A surface that mixes exposed hydrophobic side chains with carboxylates poses a double problem: a binder must cover the greasy parts without stranding the polar groups beside them. The site studied here, on a type II toxin-antitoxin VapC family toxin from Pseudomonadota, was such a surface, built from helices and adjoining loops. The binder was a nanobody, and both chains are numbered sequentially rather than by an antibody scheme. All structures and outcomes were computed, and real binding may differ.

Target: MIVLDTHALLWWVNGDSQLSQSALETIEHELLADDGEILISAISAWEIALLVEKERLTLSMAIDDWLDTVEEIEGVRIVAVDAATAVESTRLPESSTKTRQIG

Starting nanobody: QVQLQESGGGLVQPGGSLRLSCAASGRISSDSAASWFRQAPGKEREFVAVAGRFFSRPFYADSVQGRFTVSRDDAKNTVYLQMNSLKPEDTAVYYCAIAPGFKRPSNPDYWGQGTQVTVSA

Predicted structure:
């Protein structure tokens, strides 16, 4: 299971070359596994919607349709990941590879 | 129901090139994953490449990255695999596969019959 930040999500879904080859490999290897999951914070969805509203970001479709498409990708979930998860990650300096699912 | 037929396999020397084609009997939707897998004798089928899934870039297995190029021509209902710098380890039956919708590329619904590629010194 991996978590995408806002830029990684945007670049991955849109096929943008700003996504590094290493990041692309990590994402696609996760989805090759039958039980692989890509988690996306609802904060990231909100950030993209805000950028579109402010005309700082242009998508190939309406924002609602774009988000619906993302949610249809098998193995991708948008989650209400909160600050407790982010704080917990920073409090484990020796174990920064852990990922915590809020559920 | 989509039927898939691969062609372009054959015998080639190391360092050589081949281009595989996969003809589909029907329209390949732009949101479908069009991919290539291969199976060497006595081994499990393994992923090779995927083209045109979602909005994302083509993706390749590590063993073929930089040597193989996958592409699709939706007007011709055809998927291609350009294979360069071939090695004996690339010897396998190559399968074309389609996963309609946004399904995982690891679990295609439709498979071709396969085409043999042999790379021998």
């Amino acid at each position: 299971m991996i978590v995408l930040d806002t830029h990684a999500l945007l670049w991955w879904v849109n096929g943008d070359s700003q996504l590094s080859q290493s990041a692309l490999e990590t994402i696609e290897h996760e989805l090759l596994a039958d039980d692989g999951e890509i988690l996306i914070s609802a904060i990231s969805a909100w950030e993209i919607a805000l950028l579109v509203e402010k005309e700082r970001l242009t998508l190939s479709m309406a924002i609602d349709d774009w988000l619906d498409t993302v949610e249809e990708i098998e193995g991708v979930r948008i989650v209400a990941v909160d600050a407790a998860t982010a704080v917990e990650s920073t409090r484990l300096p020796e174990s920064s590879t852990k990922t915590r699912q809020i559920g | 129901q989509v039927q898939l037929q691969e062609s372009g396999g054959g015998l080639v020397q190391p360092g050589g090139s081949l281009r595989l084609s996969c003809a589909a009997s029907g329209r390949i939707s732009s949101d479908s994953a069009a991919s290539w897998f291969r199976q060497a004798p006595g081994k499990e089928r393994e992923f090779v490449a995927v083209a045109g899934r979602f909005f994302s870039r083509p993706f390749y297995a590590d063993s073929v990255q930089g040597r193989f190029t996958v592409s699709r021509d939706d007007a011709k209902n055809t998927v291609y695999l350009q294979m360069n710098s071939l090695k004996p380890e690339d010897t396998a039956v190559y399968y074309c596969a389609i996963a309609p919708g946004f399904k995982r590329p690891s679990n295609p619904d439709y498979w071709g019959q396969g085409t043999q590629v042999t790379v021998s010194a």

At the start, the binder's CDR2 lay against target Val13, Leu24, Glu28 and Ile73, while CDR3 reached target Leu32, Asp34 and Glu74. Each trial was compared with the parent sequence, meaning the best design up to that point, and its mutations were carried forward only if it improved on that parent.

Trial 1 made Arg104→Thr in CDR3. The arginine had hydrogen-bonded to the backbone of target Ala33, Asp34 and Gly36, and lain against Asp34 and Glu74. The mutation was predicted to destabilize the complex. The variant had no reliable pose, but threonine was presumably too short to replace those bonds.

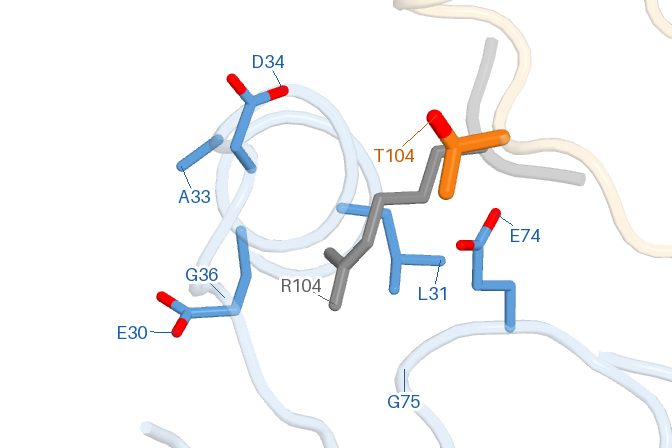
Arg104→Thr, overlaid on the earlier design's pose near target Ala33, Asp34, Gly36 and Glu74, with the old side chain gray, the new one orange and target residues blue. Only one of the repeated predictions is pictured each time, with dashes for its possible hydrogen bonds; some don't hold up in repeat predictions, and the text doesn't count them.

Trial 2 combined Arg104→Lys, at the same loop-binding position, with Ser56→Asp in CDR2, where serine had only grazed target Trp12, Val13 and Gly15. Applied to the parent sequence, the pair was expected to disfavor binding. Again the pose was uncertain. Lysine lacks arginine's broad array of hydrogen-bond donors, and aspartate added negative charge near an acidic surface, so either could have been responsible.

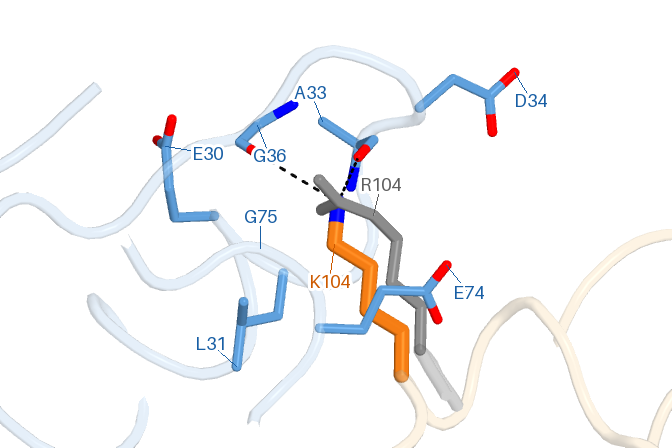
Arg104→Lys near target Ala33, Asp34, Gly36 and Glu74.

Trial 3 introduced Gly52→Arg in CDR2, with Phe102→Met and Asn107→Arg in CDR3. Only the phenylalanine had made steady contact, resting on target Thr69, Glu72 and Ile73 and pairing its backbone with Glu74. Once these mutations were made, the modelled interaction was strengthened, and the variant became the parent sequence. Arg52 took over the salt bridge to target Glu28 from binder Arg53, and Arg107 lay against target Asp34. Met102 kept the old contacts except Thr69, while binder Phe55 lost a backbone bond to target Gly15. Added positive charge plausibly suited the acidic site, though no single mutation could be credited.

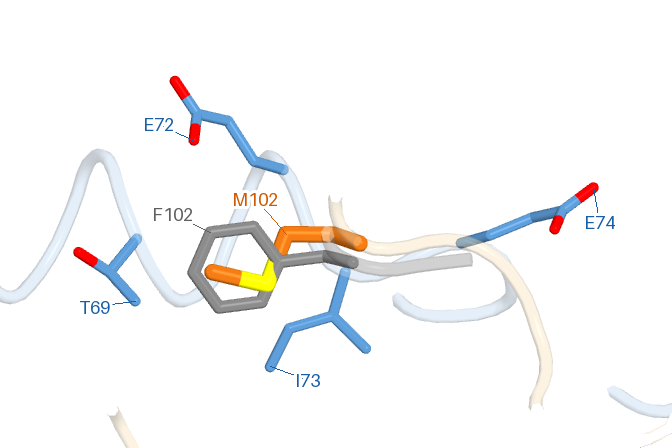
Phe102→Met beside target Thr69, Glu72, Ile73 and Glu74.

Trial 4 tested Arg57→Tyr in CDR2, where arginine had bonded to the backbone of target Asp16 and Leu19 and rested on Leu24. Engineered into the parent sequence, the mutation was predicted to loosen binding. Tyrosine spread over target Gly15, Asp16, Ser17 and Leu24 and bonded to the backbone of Asp16 and Ser17, but binder Pro105 left target Leu32. The new packing may not have repaid the loss of positive charge.

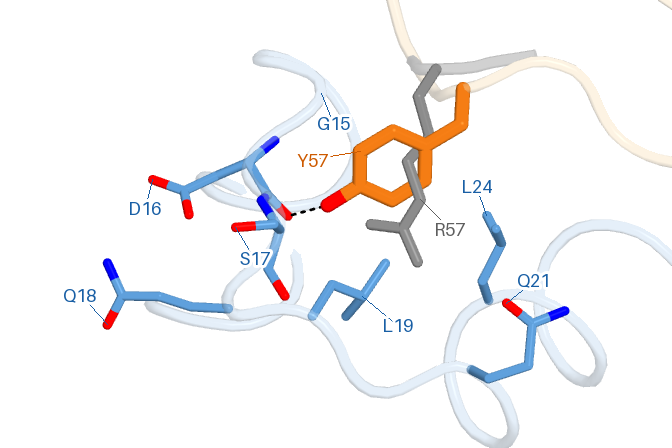
Arg57→Tyr near target Gly15, Asp16, Ser17, Leu19 and Leu24.

Trial 5 made Arg52→Lys at the salt bridge with target Glu28. The expected effect on affinity was detrimental. Lysine found no steady partner, and binder Arg53 resumed the bridge. Binder Phe55 also lost target Trp12, and binder Arg57 its bond to target Asp16. Charge alone seemed insufficient; arginine's reach and forked tip probably mattered.

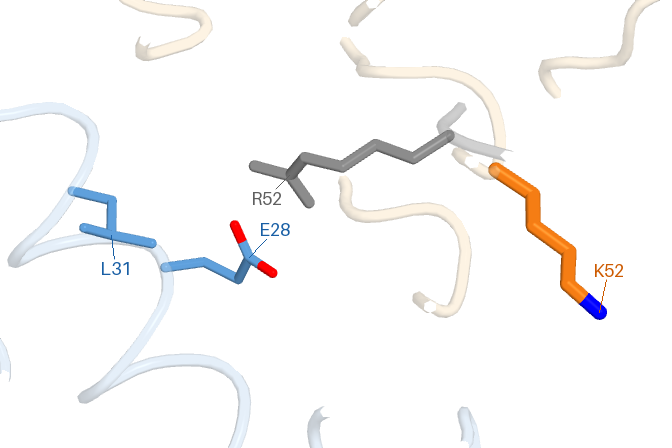
Arg52→Lys near target Glu28 and Leu31.

Trial 6 made Pro100→Ser, at a CDR3 position without steady target contact. The mutation was predicted to stabilize the complex and was kept. Serine made no steady contact either, but binder Ser106 gained a hydrogen bond to the backbone of target Leu31. Removing proline's ring may have let the loop settle differently.

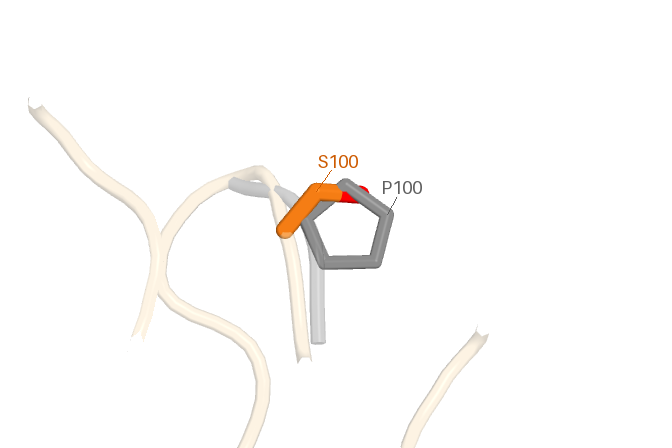
Pro100→Ser, with no target residue close enough to be drawn.

Trial 7 tested Ser106→Asp in CDR3. The serine had bonded to the backbone of target Leu31 and Leu32 and nestled against Leu32. In the model, the mutation disfavored binding. Aspartate still touched Leu32 but lost those bonds and sat near target Asp34, where repulsion was likely. Binder Phe54 gained target Val13, Met61 and Trp66, while binder Ser56 lost its bonds to target Trp12 and Glu28.

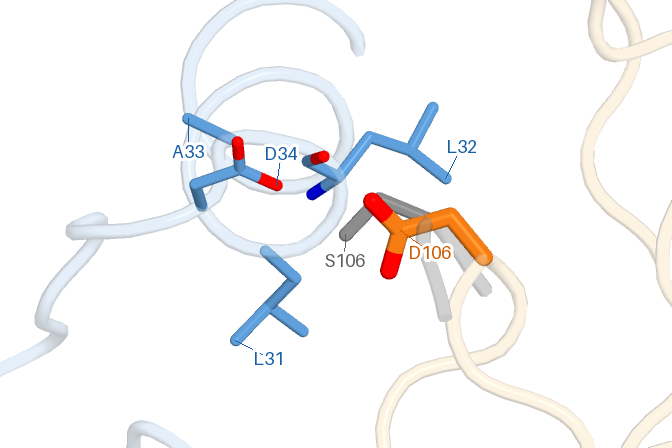
Ser106→Asp beside target Leu31, Leu32 and Asp34.

Trial 8 made Ser56→Ile. In this parent sequence, the serine paired its backbone with target Trp12 and Val13 and also hydrogen-bonded to Trp12 and Glu28. With isoleucine in place, the predicted interaction was severely undermined. It leaned on Trp12 and Val13, but of the bonds only that to Val13 survived. Binder Phe55 shifted from target Trp12 and Ile73 toward Asn14 and Gly15. A bulky side chain without a hydroxyl apparently fitted this spot poorly.

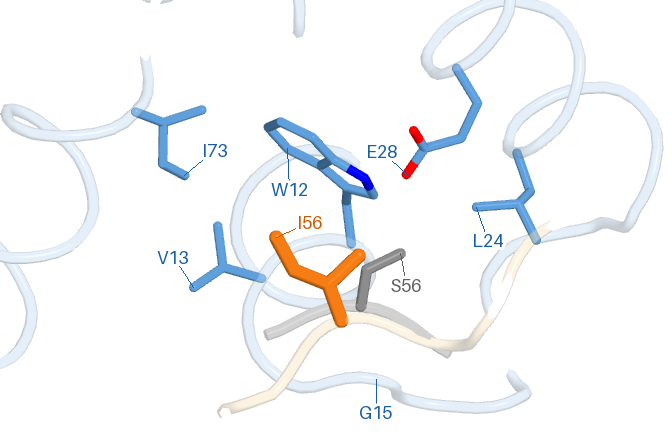
Ser56→Ile among target Trp12, Val13, Gly15 and Glu28.

Trial 9 tried Ser106→Glu, again replacing the serine bonded to the backbone of target Leu31 and Leu32. The mutation was expected to loosen binding greatly. No dependable pose emerged. Like aspartate, glutamate cannot donate a side-chain hydrogen bond to a carbonyl, and it may have been repelled by target Asp34.

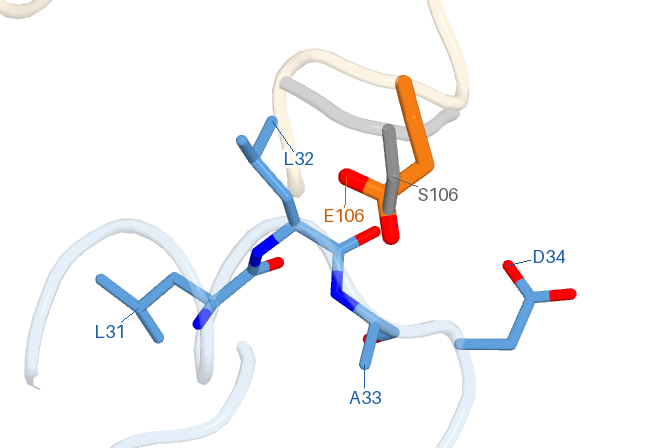
Ser106→Glu near target Leu31, Leu32 and Asp34.

Trial 10 combined Arg52→Gly, Ser56→Asn and Met102→Phe. The old residues had, respectively, bridged to target Glu28, bonded to Trp12, Val13 and Glu28, and engaged Glu72, Ile73 and Glu74. The predicted effect on affinity was strongly detrimental. Neither Gly52 nor Asn56 held a steady contact, although Phe102 added target Thr69. Lost polar contacts in CDR2 were a likely cause, but the mutations could not be judged separately.

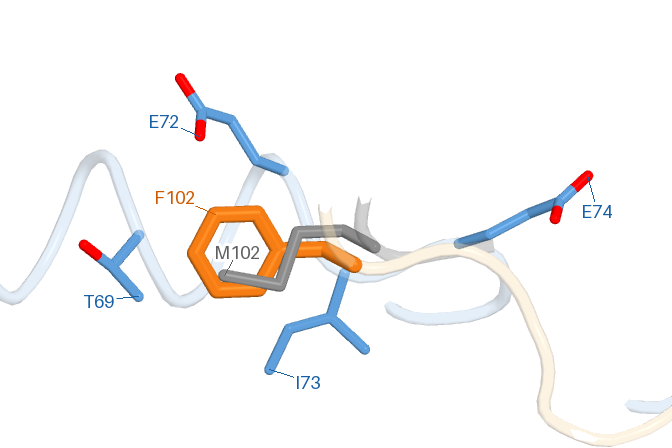
Met102→Phe beside target Thr69, Glu72, Ile73 and Glu74.

Trial 11 made only Arg52→Gly and Met102→Phe, replacing the partner of target Glu28 and the side chain on Glu72 and Ile73. This pair was computed to destabilize the complex greatly. Phe102 again reached target Thr69, but Arg52's bridge vanished, and binder Phe55 and Ser56 let go of target Trp12. Thus a large loss did not require Asn56.

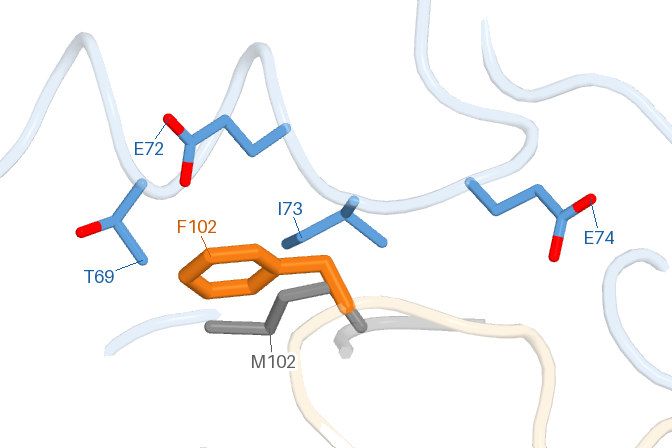
Met102→Phe, made together with Arg52→Gly, beside target Thr69, Glu72, Ile73 and Glu74.

Trial 12 tested Met102→Gln, where methionine had rested on target Glu72 and Ile73 and paired its backbone with Glu74. Applied to the parent sequence, it was predicted to disfavor binding. Glutamine kept the same contacts, so these did not explain the result. A polar amide may simply have been a poorer cover for Ile73.

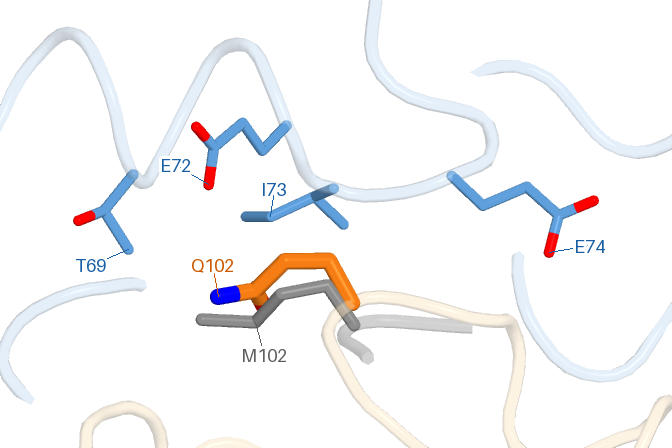
Met102→Gln beside target Glu72, Ile73 and Glu74.

Trial 13 made Arg52→Thr, once more at the bridge to target Glu28. The modelled interaction was badly undermined. Threonine made no steady contact, and binder Phe55 and Ser56 lost target Trp12, although binder Phe54 gained target Thr69 and binder Phe59 gained target Leu32. This single mutation suggested that Arg52 both paired with Glu28 and helped position CDR2.

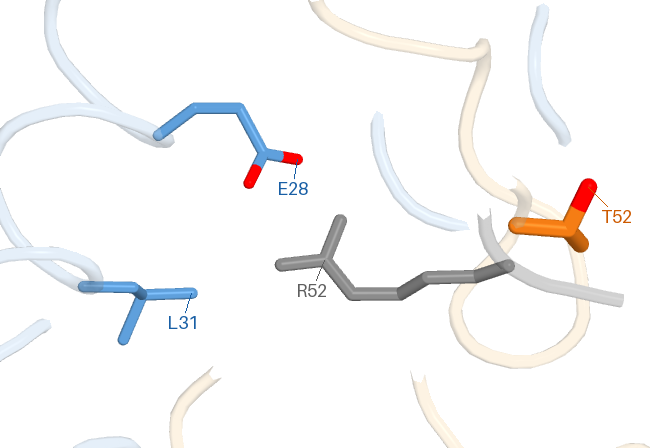
Arg52→Thr near target Glu28 and Leu31.

Trial 14 paired Ala99→Ser with Ser100→Asn, at CDR3 positions that had no steady target contact. Engineered into the parent sequence, the mutations were predicted to tighten binding, and both were carried forward. Neither new residue engaged the target. Binder Phe54 gained target Val13, Met61 and Trp66, while binder Ser56 gave up its bonds to target Trp12 and Glu28. Better burial of Phe54 may have helped, but the same exchange had accompanied a loss in trial 7, so it was no complete explanation.

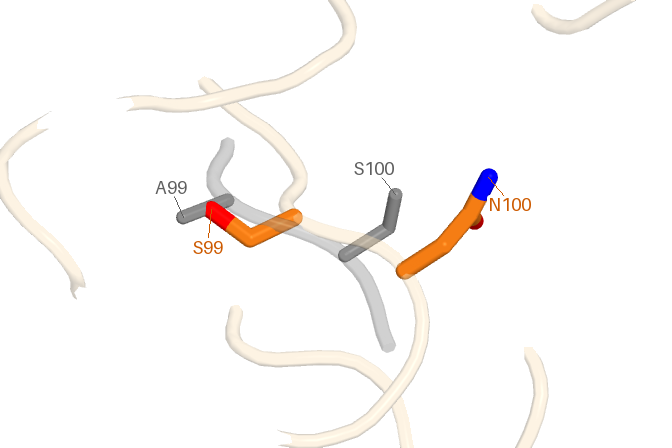
Ala99→Ser and Ser100→Asn, with no target residue close enough to be drawn.

Trial 15 made Arg104→Val. The arginine now bonded to the backbone of target Leu31, Ala33 and Gly36 and lay against Asp34 and Glu74. The expected effect on affinity was detrimental. Valine retained only the packing and backbone hydrogen bond with Glu74, probably because it had neither the length nor the donors to hold the target loop.

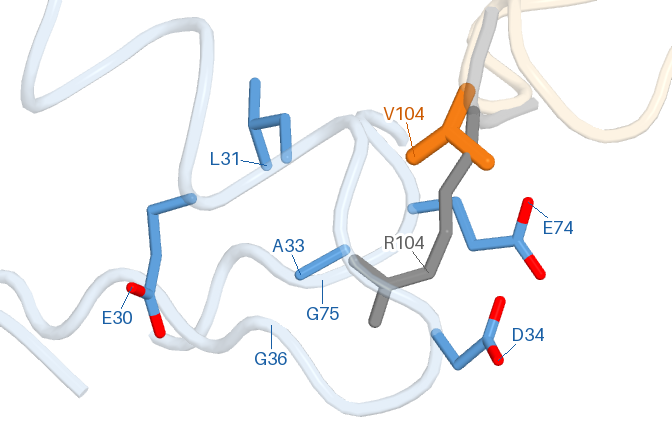
Arg104→Val near target Leu31, Ala33, Asp34, Gly36 and Glu74.

Trial 16 combined Arg52→Lys, at the bridge to target Glu28, with Ser106→Val, where serine had touched target Leu32 and bonded to its backbone. The pair was predicted to destabilize the complex markedly. This time lysine did form the bridge, while valine touched Leu32 without the hydrogen bond. Binder Phe54 withdrew from target Met61, Trp66 and Val70. Keeping a bridge was evidently not enough, though either mutation might have disturbed the fit.

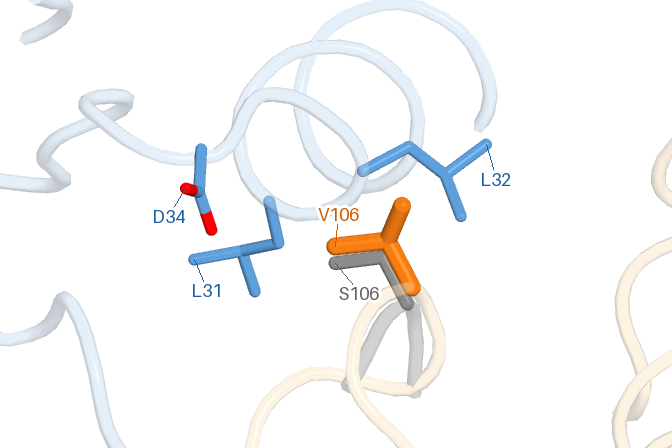
Ser106→Val beside target Leu31, Leu32 and Asp34.

Trial 17 combined Ser56→Thr with Met102→Phe. The serine had paired its backbone with target Val13 and bonded to the backbone of Asn14; the methionine had engaged target Glu72, Ile73 and Glu74. Together the mutations strongly disfavored binding in the model. Threonine merely brushed target Asn14 and Gly15, Phe102 added target Thr69, and binder Phe54 lost target Trp66, Val70 and Ile73. Either larger side chain could have crowded CDR2.

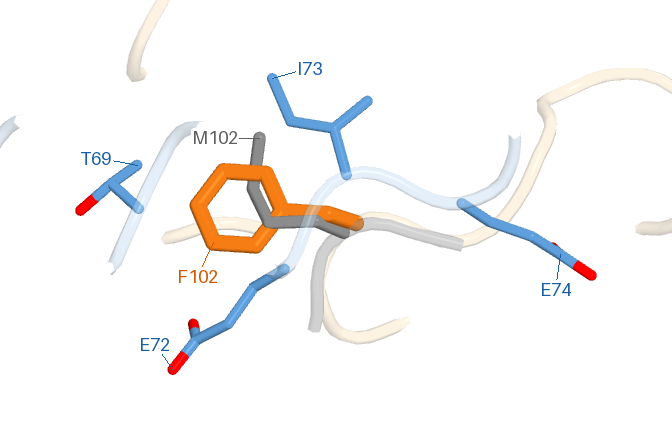
Met102→Phe, made together with Ser56→Thr, beside target Thr69, Glu72, Ile73 and Glu74.

Trial 18 tested Arg104→Ile, replacing the arginine bonded to the backbone of target Leu31, Ala33 and Gly36. Once it was made, the predicted interaction was undermined. Like valine, isoleucine kept only the contacts with target Glu74, suggesting that hydrophobic bulk could not substitute for hydrogen bonds.

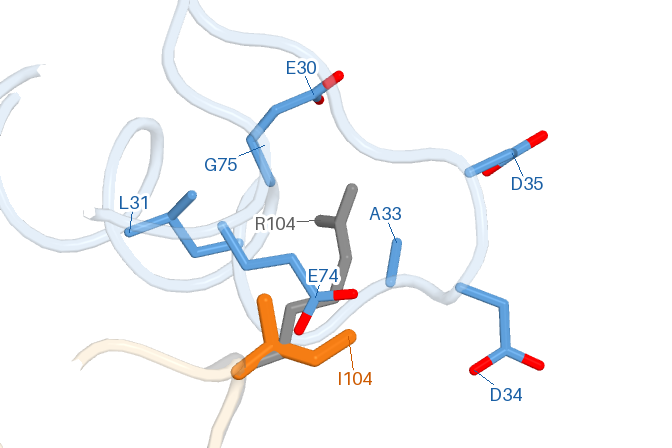
Arg104→Ile near target Leu31, Ala33, Asp34 and Glu74.

Trial 19 made Arg57→Lys, where arginine now rested on target Gly15 and bonded to its backbone. The mutation was expected to tighten binding and was kept. Lysine made the same contacts, leaving the gain unexplained, but unlike tyrosine it preserved the positive charge.

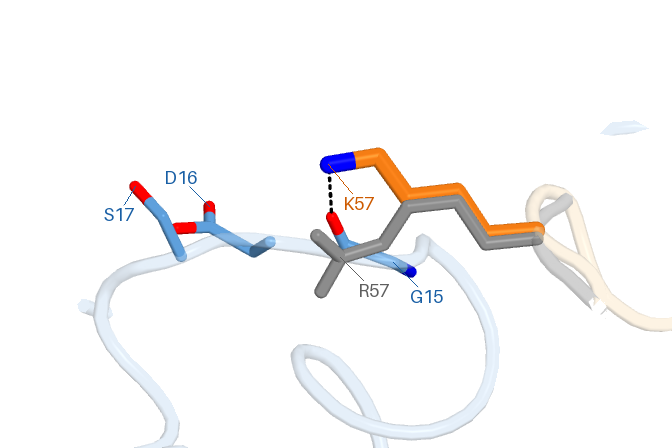
Arg57→Lys beside target Gly15, Asp16 and Ser17.

That variant was the best overall, with a confidently modelled interface and far better predicted binding than the starting nanobody. It carried Gly52→Arg, Arg57→Lys, Ala99→Ser, Pro100→Asn (by way of serine), Phe102→Met and Asn107→Arg.

Final nanobody: QVQLQESGGGLVQPGGSLRLSCAASGRISSDSAASWFRQAPGKEREFVAVARRFFSKPFYADSVQGRFTVSRDDAKNTVYLQMNSLKPEDTAVYYCAISNGMKRPSRPDYWGQGTQVTVSA

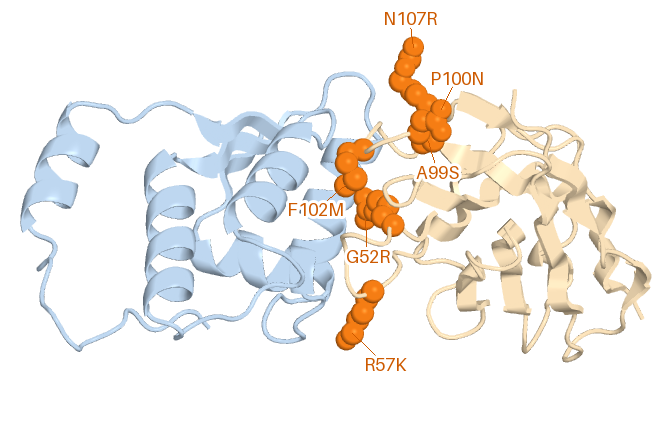
The final complex, with the target pale blue, the binder pale orange and side chains that differ from the start as orange spheres.

The predictions favored a binder that met this target's acids and exposed backbone with positive, hydrogen-bonding side chains. Arginine was preferred at binder position 52, opposite target Glu28, and at 104, along the target backbone from Leu31 to Gly36; lysine was not shown to replace it at either. Lysine did suit binder position 57, and binder Arg107 ended in a salt bridge with target Asp34, though it was never tested alone. Small serines were favored at binder positions 56 and 106, close to the target backbone.

Hydrophobic cover came from binder Phe54 and Phe55 over the target patch around Val13 and Ile73, binder Phe59 along the target helix from Leu24 to His29, and binder Phe47 and Pro105 on target Leu32, none of which was varied. Methionine was preferred to glutamine at binder position 102, and positions 99 and 100 were worth varying despite lying off the interface. The predictions argued against acids near target Asp34, bulk at binder position 56, and trading the arginines at 52 and 104 for shorter or uncharged side chains.